Client: The target has a lone cysteine, on a strand in the site this antibody Fv faces. The protein is a bacterial DUF2283 domain-containing protein, possibly just one domain of it.

The target sequence is: MHSHDPKLIDSTRLACFSAVGDGMHVELAAEADGEVLVSFREDEALGLQVVLHGRSQDVVLSLADLKRAISLAESEVHRESFYD

The starting Fv is: VH: EVQLQESGPSLVKPSQTLSLTCSVTGDSITSTYWSWIRKFPGNKLEYMGYIASNGNTYYHPSLKSRISITRDTSKNQYYLQLNSVTTEDTATYYCARGSPEYWGQGTSVTVSS VL: DIVLTQSPATLSVTPGDSVSLSCRASQSIYDYLHWYQQKSHESPRLLIKYASERESGIPSRFSGSGSGTDFTLSINSVETEDFGMYFCQQDLYRPYTFGGGTKLEIK

Computed backbone of the complex, before any changes:
């Protein structure tokens, strides 16, 4: 695999979790190897933010997968944590 | 084809560290994520955590203060360390690949005085 | 934590019967629900991933359905090698969790 060729992502998966002292997070990852492609978190000043993780290689994923990640993040990533 | 085999002690005393090895053949341990799962007496399964292709780890929150998952790519092995064990850690421990689609045979660990 | 409730706890059947095993999640997990079989003295085997996707090498008599909170594993015409424990597992919300299992046993 050449570092200049885009990484084609056949399927993705989501994860939702609470970080200690940091509220809820959503991750969109490549299913095959677990590489986190996009993360979502709450910033106290800026609200819901997306993190595009830096890389040397373009990544190609489906629009439907990204839309599902955004939808989950909008519903789950907020200033409240999970109930116990 | 892809095979996983757990190894390590079958008996550990309370307060000691449980150390297990998963030996992998038929695939590289950097190809995907690799996990540890345990089955308690009474058939209760617990997903303990994983190490991803890039080396990042995920741990069950209740174990986070005592668990470590590491790997040695030159040996194609990954490891579980569980510190400060109690009798409640008595279980069959499995290593597993991916979702998991492949499981090791399991190794029975008893924590007893 | 997401609680997965499997029912019934035990299901006694005769080979040739068709059965359905239930798994219910305490909140929506979309289709992030997977089914495993564990026979006596064996390690678990993945049967169905993402609610309905049969894993390679799994006989067509196994099928999965459902989404959200209600999921079903169906076994059409149970064979003698099918007896054992069946577990559901979710991996959308951390921590990832398993159901308590259903024991499929010979009547």
């Amino acid at each position: 695999m050449h570092s200049h060729d885009p990484k084609l992502i056949d399927s993705t998966r989501l994860a939702c979790f609470s970080a200690v002292g940091d509220g809820m997070h959503v991750e969109l990852a490549a299913e095959a190897d677990g590489e986190v492609l996009v993360s979502f978190r709450e910033d106290e000043a800026l609200g819901l933010q997306v993190v595009l993780h830096g890389r040397s290689q373009d990544v190609v994923l489906s629009l439907a997968d990204l839309k599902r990640a955004i939808s989950l993040a909008e519903s789950e990533v907020h200033r409240e944590s999970f109930y116990d | 084809e892809v095979q996983l085999q757990e190894s390590g002690p079958s008996l550990v005393k309370p307060s000691q560290t449980l150390s297990l090895t998963c030996s992998v053949t038929g695939d590289s341990i950097t190809s995907t994520y690799w996990s540890w799962i345990r089955k308690f007496p009474g058939n209760k399964l617990e997903y303990m955590g994983y190490i991803a292709s890039n080396g990042n780890t995920y741990y069950h929150p209740s174990l986070k203060s005592r668990i470590s998952i590491t790997r040695d790519t030159s040996k194609n092995q990954y490891y579980l360390q569980l510190n400060s064990v109690t009798t409640e850690d008595t279980a069959t421990y499995y290593c597993a690949r991916g979702s998991p689609e492949y499981w090791g045979q399991g190794t029975s660990v008893t924590v007893s005085s | 934590d997401i609680v997965l409730t499997q029912s019934p706890a035990t299901l006694s059947v005769t080979p040739g019967d068709s059965v359905s095993l239930s798994c219910r999640a305490s909140q929506s997990i979309y289709d992030y629900l997977h089914w495993y079989q564990q026979k006596s003295h064996e390690s678990p085997r993945l049967l169905i991933k993402y609610a309905s996707e049969r894993e390679s090498g799994i006989p067509s008599r196994f099928s999965g359905s459902g989404s959200g909170t209600d999921f079903t594993l169906s076994i059409n015409s149970v064979e003698t090698e099918d007896f054992g424990m069946y577990f559901c597992q979710q991996d959308l919300y951390r921590p990832y969790t398993f159901g308590g299992g259903t024991k499929l046993e010979i009547k």

How does the Fv sit on it?

Consultant: Every structure and every verdict on binding here is computed, not measured. Numbering runs sequentially along each chain. VL CDR-L3 lies along the target strand carrying that cysteine, C16, while CDR-L1 reaches L14 on the strand and L72 on a helix. VH meets the target loop from E31 to G34. Each candidate is compared with the reference, the best design so far.

Client: What does VH S99T do, in CDR-H3?

Consultant: It is predicted to leave binding about the same. The serine only grazes target E31, and the threonine makes no consistent contact, so there seems little to gain or lose. The starting design remains the reference.

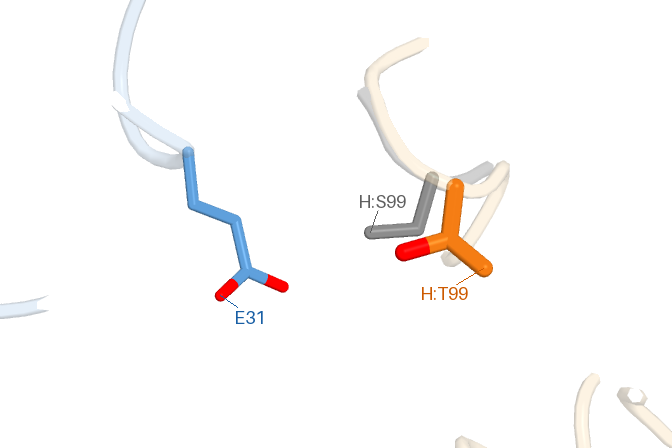
VH S99T is shown near target E31, with the old side chain gray, the new one orange and target residues blue. Each close-up shows one of several predicted models, with close polar atoms joined by dashes; a bond that most other predictions lack is treated as absent in the text.

Client: And VL R94E, in CDR-L3?

Consultant: That replacement is predicted to weaken binding greatly. The arginine packs against target F17, forms a salt bridge with E27 and makes a backbone-to-backbone hydrogen bond with C16. With glutamate, the Fv cannot be placed reliably. A likely reason is repulsion from putting a negative charge beside target E27.

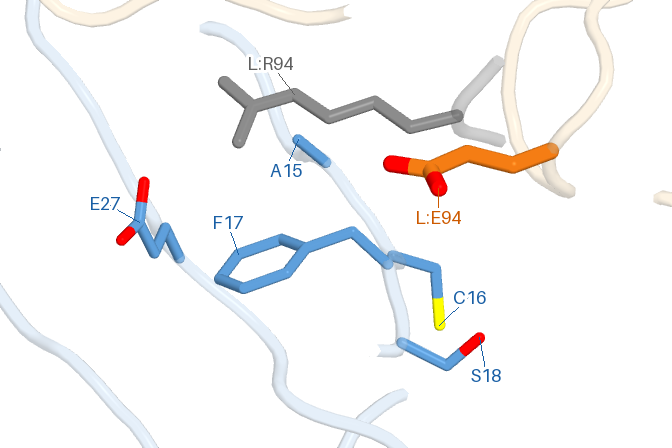
VL R94E is shown with target A15, C16, F17, S18 and E27.

Client: How does VH S53I fare, in CDR-H2?

Consultant: It is predicted to weaken binding. Serine and isoleucine both rest against target D33, so the contacts don't explain the loss. Perhaps a larger, greasy side chain is a poor neighbour for a charged loop residue.

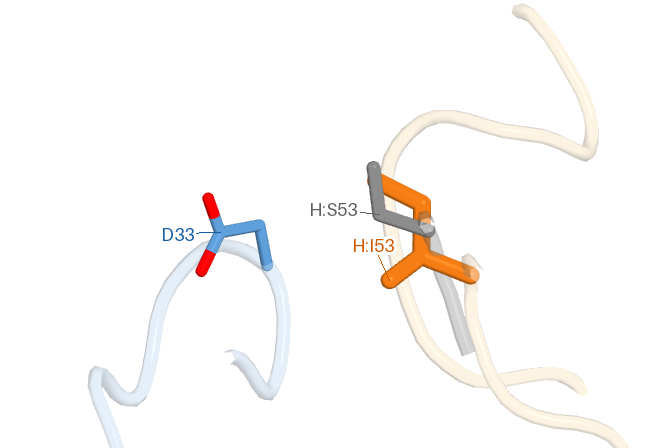
VH S53I is shown beside target D33.

Client: What about VL Y93R, in CDR-L3?

Consultant: The prediction is much weaker binding. The tyrosine lies against target C16 and E76 and hydrogen-bonds to E76, whereas the arginine candidate has no dependable pose. Arginine could in principle pair with that glutamate, but its flexible, charged side chain probably cannot stand in for a flat ring between strand and helix.

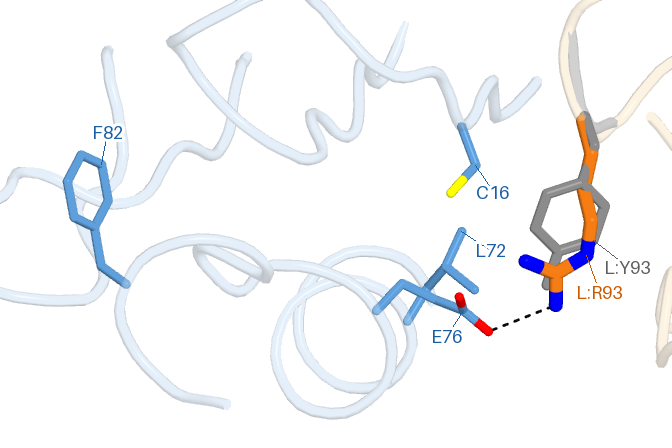
VL Y93R is shown with target C16, L72, E76 and F82.

Client: What happens with VL Y32D, in CDR-L1?

Consultant: Binding is predicted to weaken sharply. The tyrosine packs against target R13 and L14 and hydrogen-bonds to the L14 backbone. With aspartate, no trustworthy arrangement emerges. It is much shorter, so it presumably cannot reach the strand in the same way, even with a positive arginine nearby.

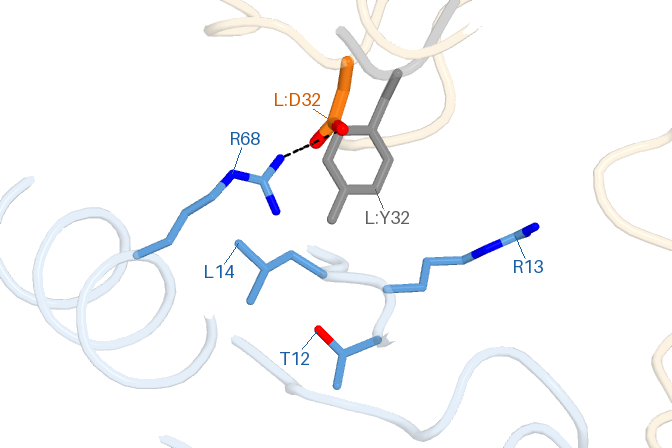
VL Y32D is shown with target T12, R13, L14 and R68.

Client: And VL Y30F, in the same loop?

Consultant: Predicted binding is essentially unchanged. The tyrosine leans on target L72, and the phenylalanine keeps that contact and also meets L14. Either ring appears to suit these leucines, and the hydroxyl seems dispensable in this design. The replacement is not kept.

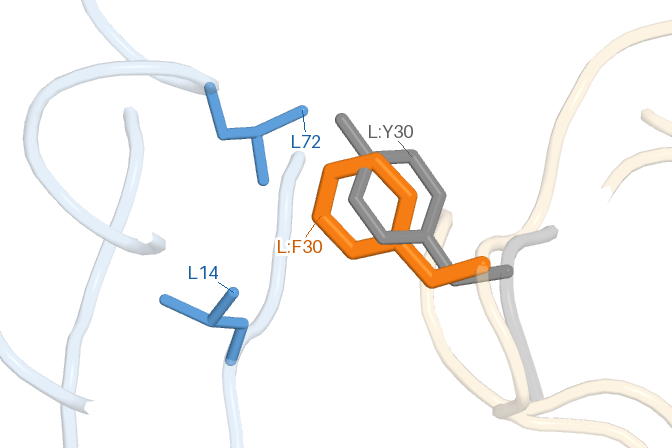
VL Y30F is shown with target L14 and L72.

Client: What does the same replacement do at VL Y32, as Y32F?

Consultant: There it is predicted to weaken binding severely. The tyrosine's packing on target R13 and L14 and its bond to the L14 backbone give way to a complex with no reliable pose. Phenylalanine lacks only the hydroxyl, so the ring alone is not enough. Together with Y32D, this suggests the position needs a hydrogen-bonding group held at tyrosine's full reach.

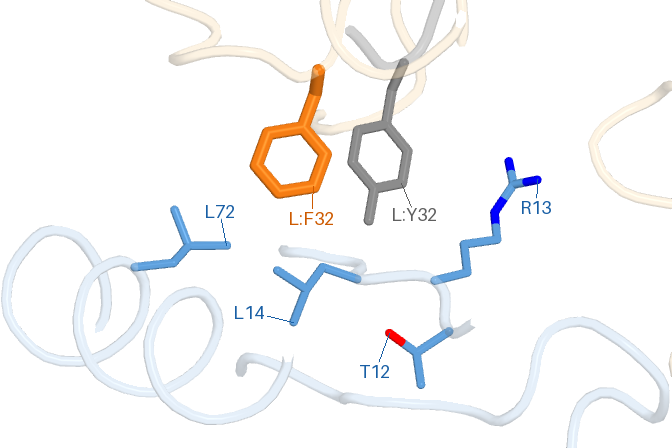
VL Y32F is shown with target T12, R13, L14 and L72.

Client: How about VH S31T, in CDR-H1?

Consultant: This candidate is predicted to strengthen binding, and it becomes the reference. The serine brushes target A32 and D33, and the threonine brushes only A32, so the position's own contacts don't account for the gain.

The changes are nearby. VH T32 now hydrogen-bonds to the target A32 backbone through its own backbone instead of its side chain. VH Y33 gains packing on target R13 and a hydrogen bond to the A30 backbone. Meanwhile VH S53 stops packing on target D33, and VL Y32 on target R13. The branched threonine may favor a loop shape that seats its neighbours better.

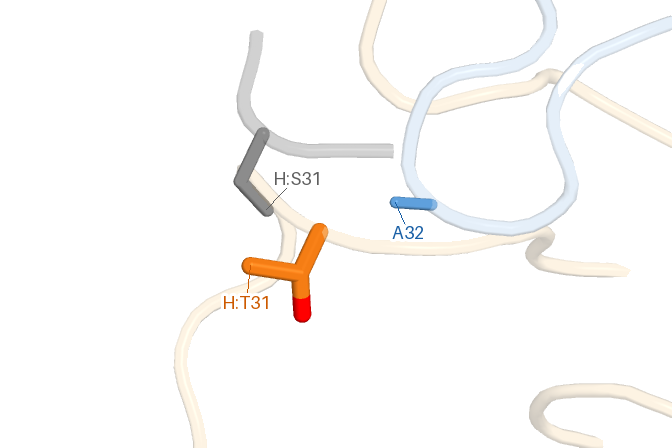
VH S31T is shown beside target A32.

Client: With that in place, what does VH Y33M do in the same loop?

Consultant: Weaker binding is predicted. The tyrosine packs against target R13, E31 and G34 and hydrogen-bonds to the A30 backbone. Methionine trades all of this for a backbone-to-backbone bond with target A32. VH T32 and S53 lose their hydrogen bonds to target A32, and VH N54 loses its backbone bond to D33.

Some starting contacts return, including hydrogen bonds from VL Y32 to target L14 and from VL Y50 to target E31, but they apparently don't compensate. The broad ring and its hydroxyl probably help hold VH against this loop.

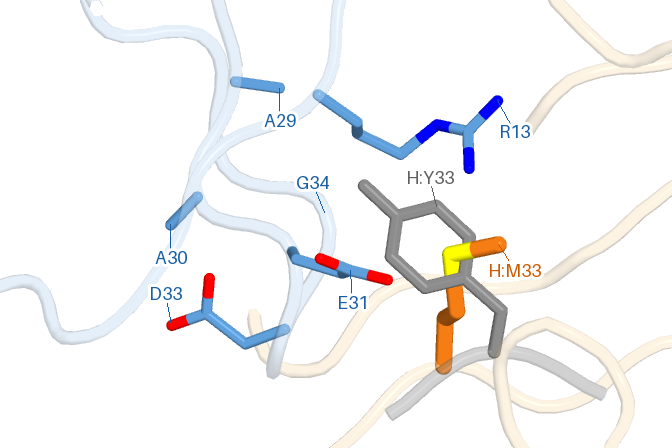
VH Y33M is shown with target R13, A29, A30, E31, D33 and G34.

Client: And VH Y33P?

Consultant: Proline is predicted to weaken binding by a wide margin. It keeps no lasting contact with the target, the pose moves, and the same bonds from VH T32, S53 and N54 disappear. VL D31 picks up a salt bridge with target R68, and VL Y32 regains its hold on target R13 and L14, without rescuing the candidate. Like methionine, proline lacks the aromatic ring and hydroxyl. It also has no backbone NH and restricts the loop's shape, which may explain the larger loss.

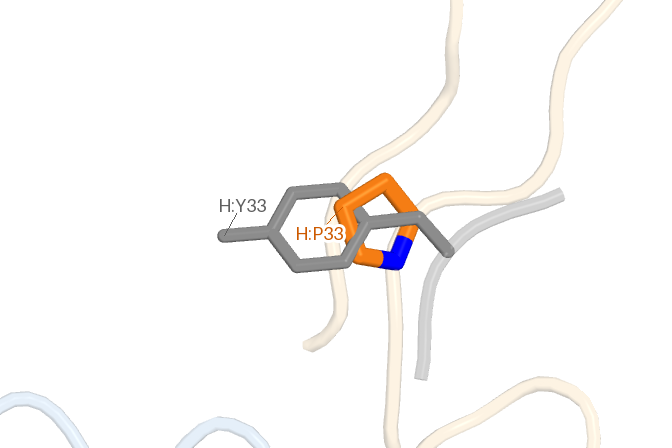
VH Y33P is shown with the old binder laid onto the new pose and no target residue close enough to draw.

Client: What comes of VL R94F, back in CDR-L3?

Consultant: It makes little difference to predicted binding, so the reference stands. In this reference the arginine packs on target F17 and pairs its backbone with C16, without the earlier salt bridge, and phenylalanine does the same.

The pose does shift. VH Y58 gains packing on target F17 and a hydrogen bond to E27, and VH T32 moves its backbone bond from target A32 to D33. VH Y33 loses its bond to target A30 and its packing on E31. A positive charge therefore looks optional at VL 94, which supports the idea that R94E suffers from the negative charge it brings.

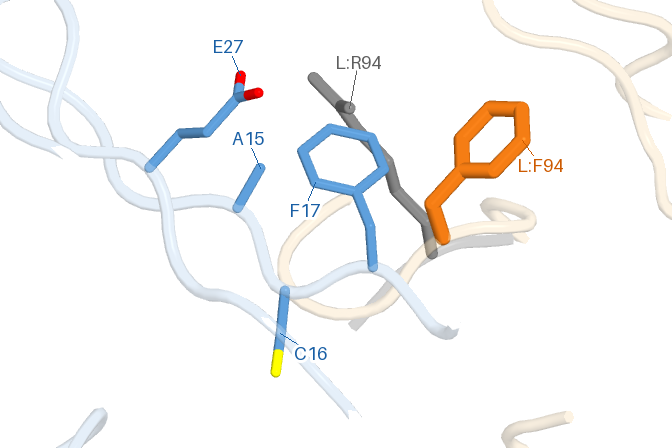
VL R94F is shown with target A15, C16, F17 and E27.

Client: What about VH A52L, in CDR-H2?

Consultant: A large loss of binding strength is predicted. The alanine only skims target D33 and G34, yet with leucine no credible pose is found. A light contact need not mean spare room: the bulkier side chain probably crowds the spot where the binder and target loops come together.

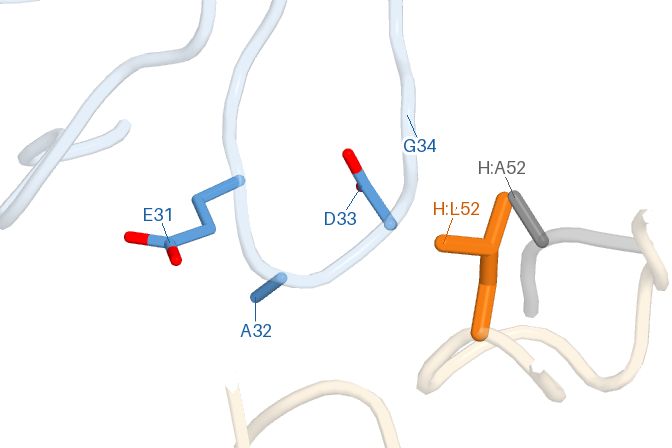
VH A52L is shown with target E31, A32, D33 and G34.

Client: How does VL Y93F do, in CDR-L3?

Consultant: It is predicted to strengthen binding and takes over as the reference. Phenylalanine keeps the packing against target C16 and E76 while giving up the hydrogen bond to E76. VL Y30 now bonds to that glutamate instead, and VL R94 gains packing on target A15.

Set beside Y93R, this suggests that the ring is what counts here. Dropping the hydroxyl may let it settle better while a neighbour satisfies the glutamate.

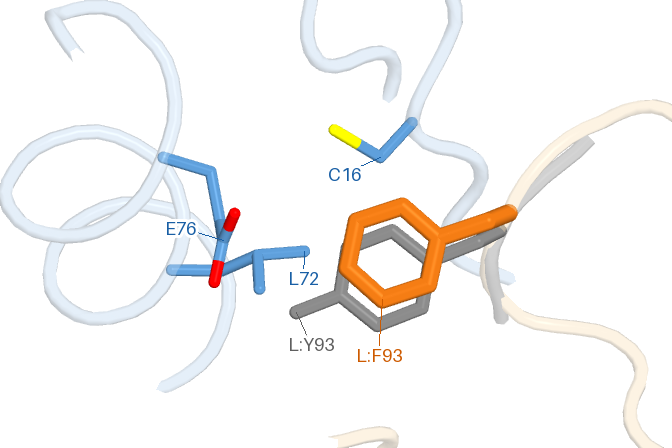
VL Y93F is shown with target C16, L72 and E76.

Client: And VH T30S, in CDR-H1?

Consultant: No real change in binding is predicted. Neither threonine nor serine stays in touch with the target, so removing a methyl group probably has little to act on. The reference stays as it is.

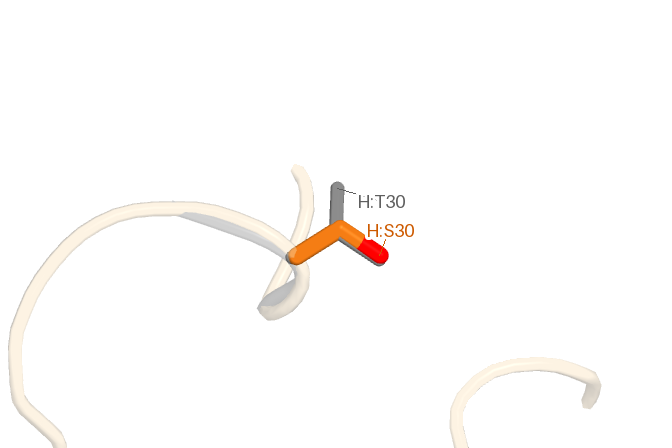
VH T30S is shown with no target residue close enough to draw.

Client: What does VH T31M do, next door?

Consultant: Predicted binding stays about level, and the replacement is not kept. Methionine, like threonine, makes only glancing contact with target A32. Since an unbranched side chain does about as well, branching alone is unlikely to explain the earlier gain over serine. A little extra bulk might, but the contacts don't settle it.

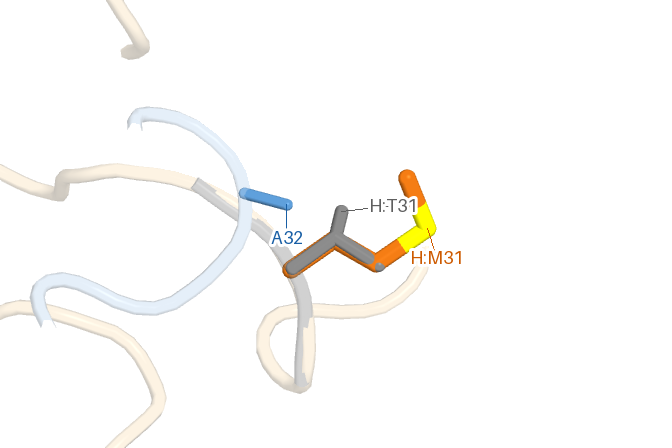
VH T31M is shown beside target A32.

Client: Which design comes out best overall?

Consultant: The one carrying VH S31T and VL Y93F. It is predicted to bind much more strongly than the start, though its modelled interface is only moderately certain.

Its sequence is: VH: EVQLQESGPSLVKPSQTLSLTCSVTGDSITTTYWSWIRKFPGNKLEYMGYIASNGNTYYHPSLKSRISITRDTSKNQYYLQLNSVTTEDTATYYCARGSPEYWGQGTSVTVSS VL: DIVLTQSPATLSVTPGDSVSLSCRASQSIYDYLHWYQQKSHESPRLLIKYASERESGIPSRFSGSGSGTDFTLSINSVETEDFGMYFCQQDLFRPYTFGGGTKLEIK

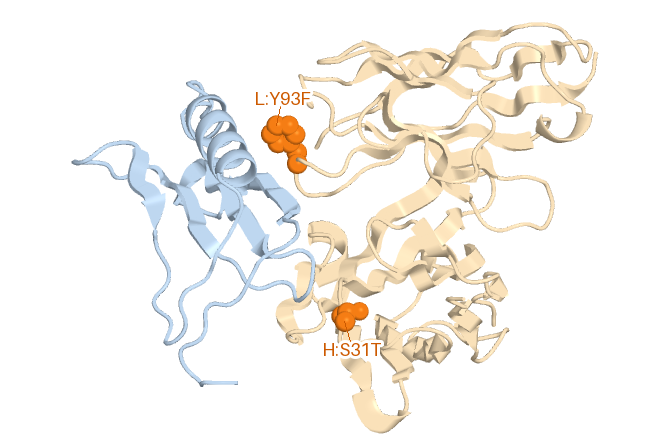
The whole final complex is shown with the target pale blue, the binder pale orange and the side chains that differ from the start as orange spheres.

Client: So what does this target want from a binder?

Consultant: Along the target strand, the predictions favor backbone pairing of VL L92 and R94 with C16, backed by nonpolar packing. VL 93 wants an aromatic ring against target C16 and E76, with phenylalanine ahead of tyrosine. VL 94 accepts arginine or phenylalanine against target F17. VL Y30 covers target L72, and its hydroxyl bonds to E76 in the final design, so the earlier tolerance of phenylalanine may not carry over. Tyrosine is favored at VL 32, although that evidence comes from the starting design and it is not among the final model's main contacts.

At the target loop, the predictions favor tyrosine at VH 33, spanning target R13, E31 and G34. VH T32, S53, N54 and N56 supply hydrogen bonds to that loop's backbone, and the backbone of VH G98 bonds to target R13. Small side chains are preferred at VH 52 and 53, and threonine or methionine at VH 31. VH 30 and 99 tolerate the swap between serine and threonine.

The predictions argue against a negative charge at VL 94, arginine at VL 93, large greasy residues at VH 52 or 53, and giving up the tyrosine at VL 32 or VH 33.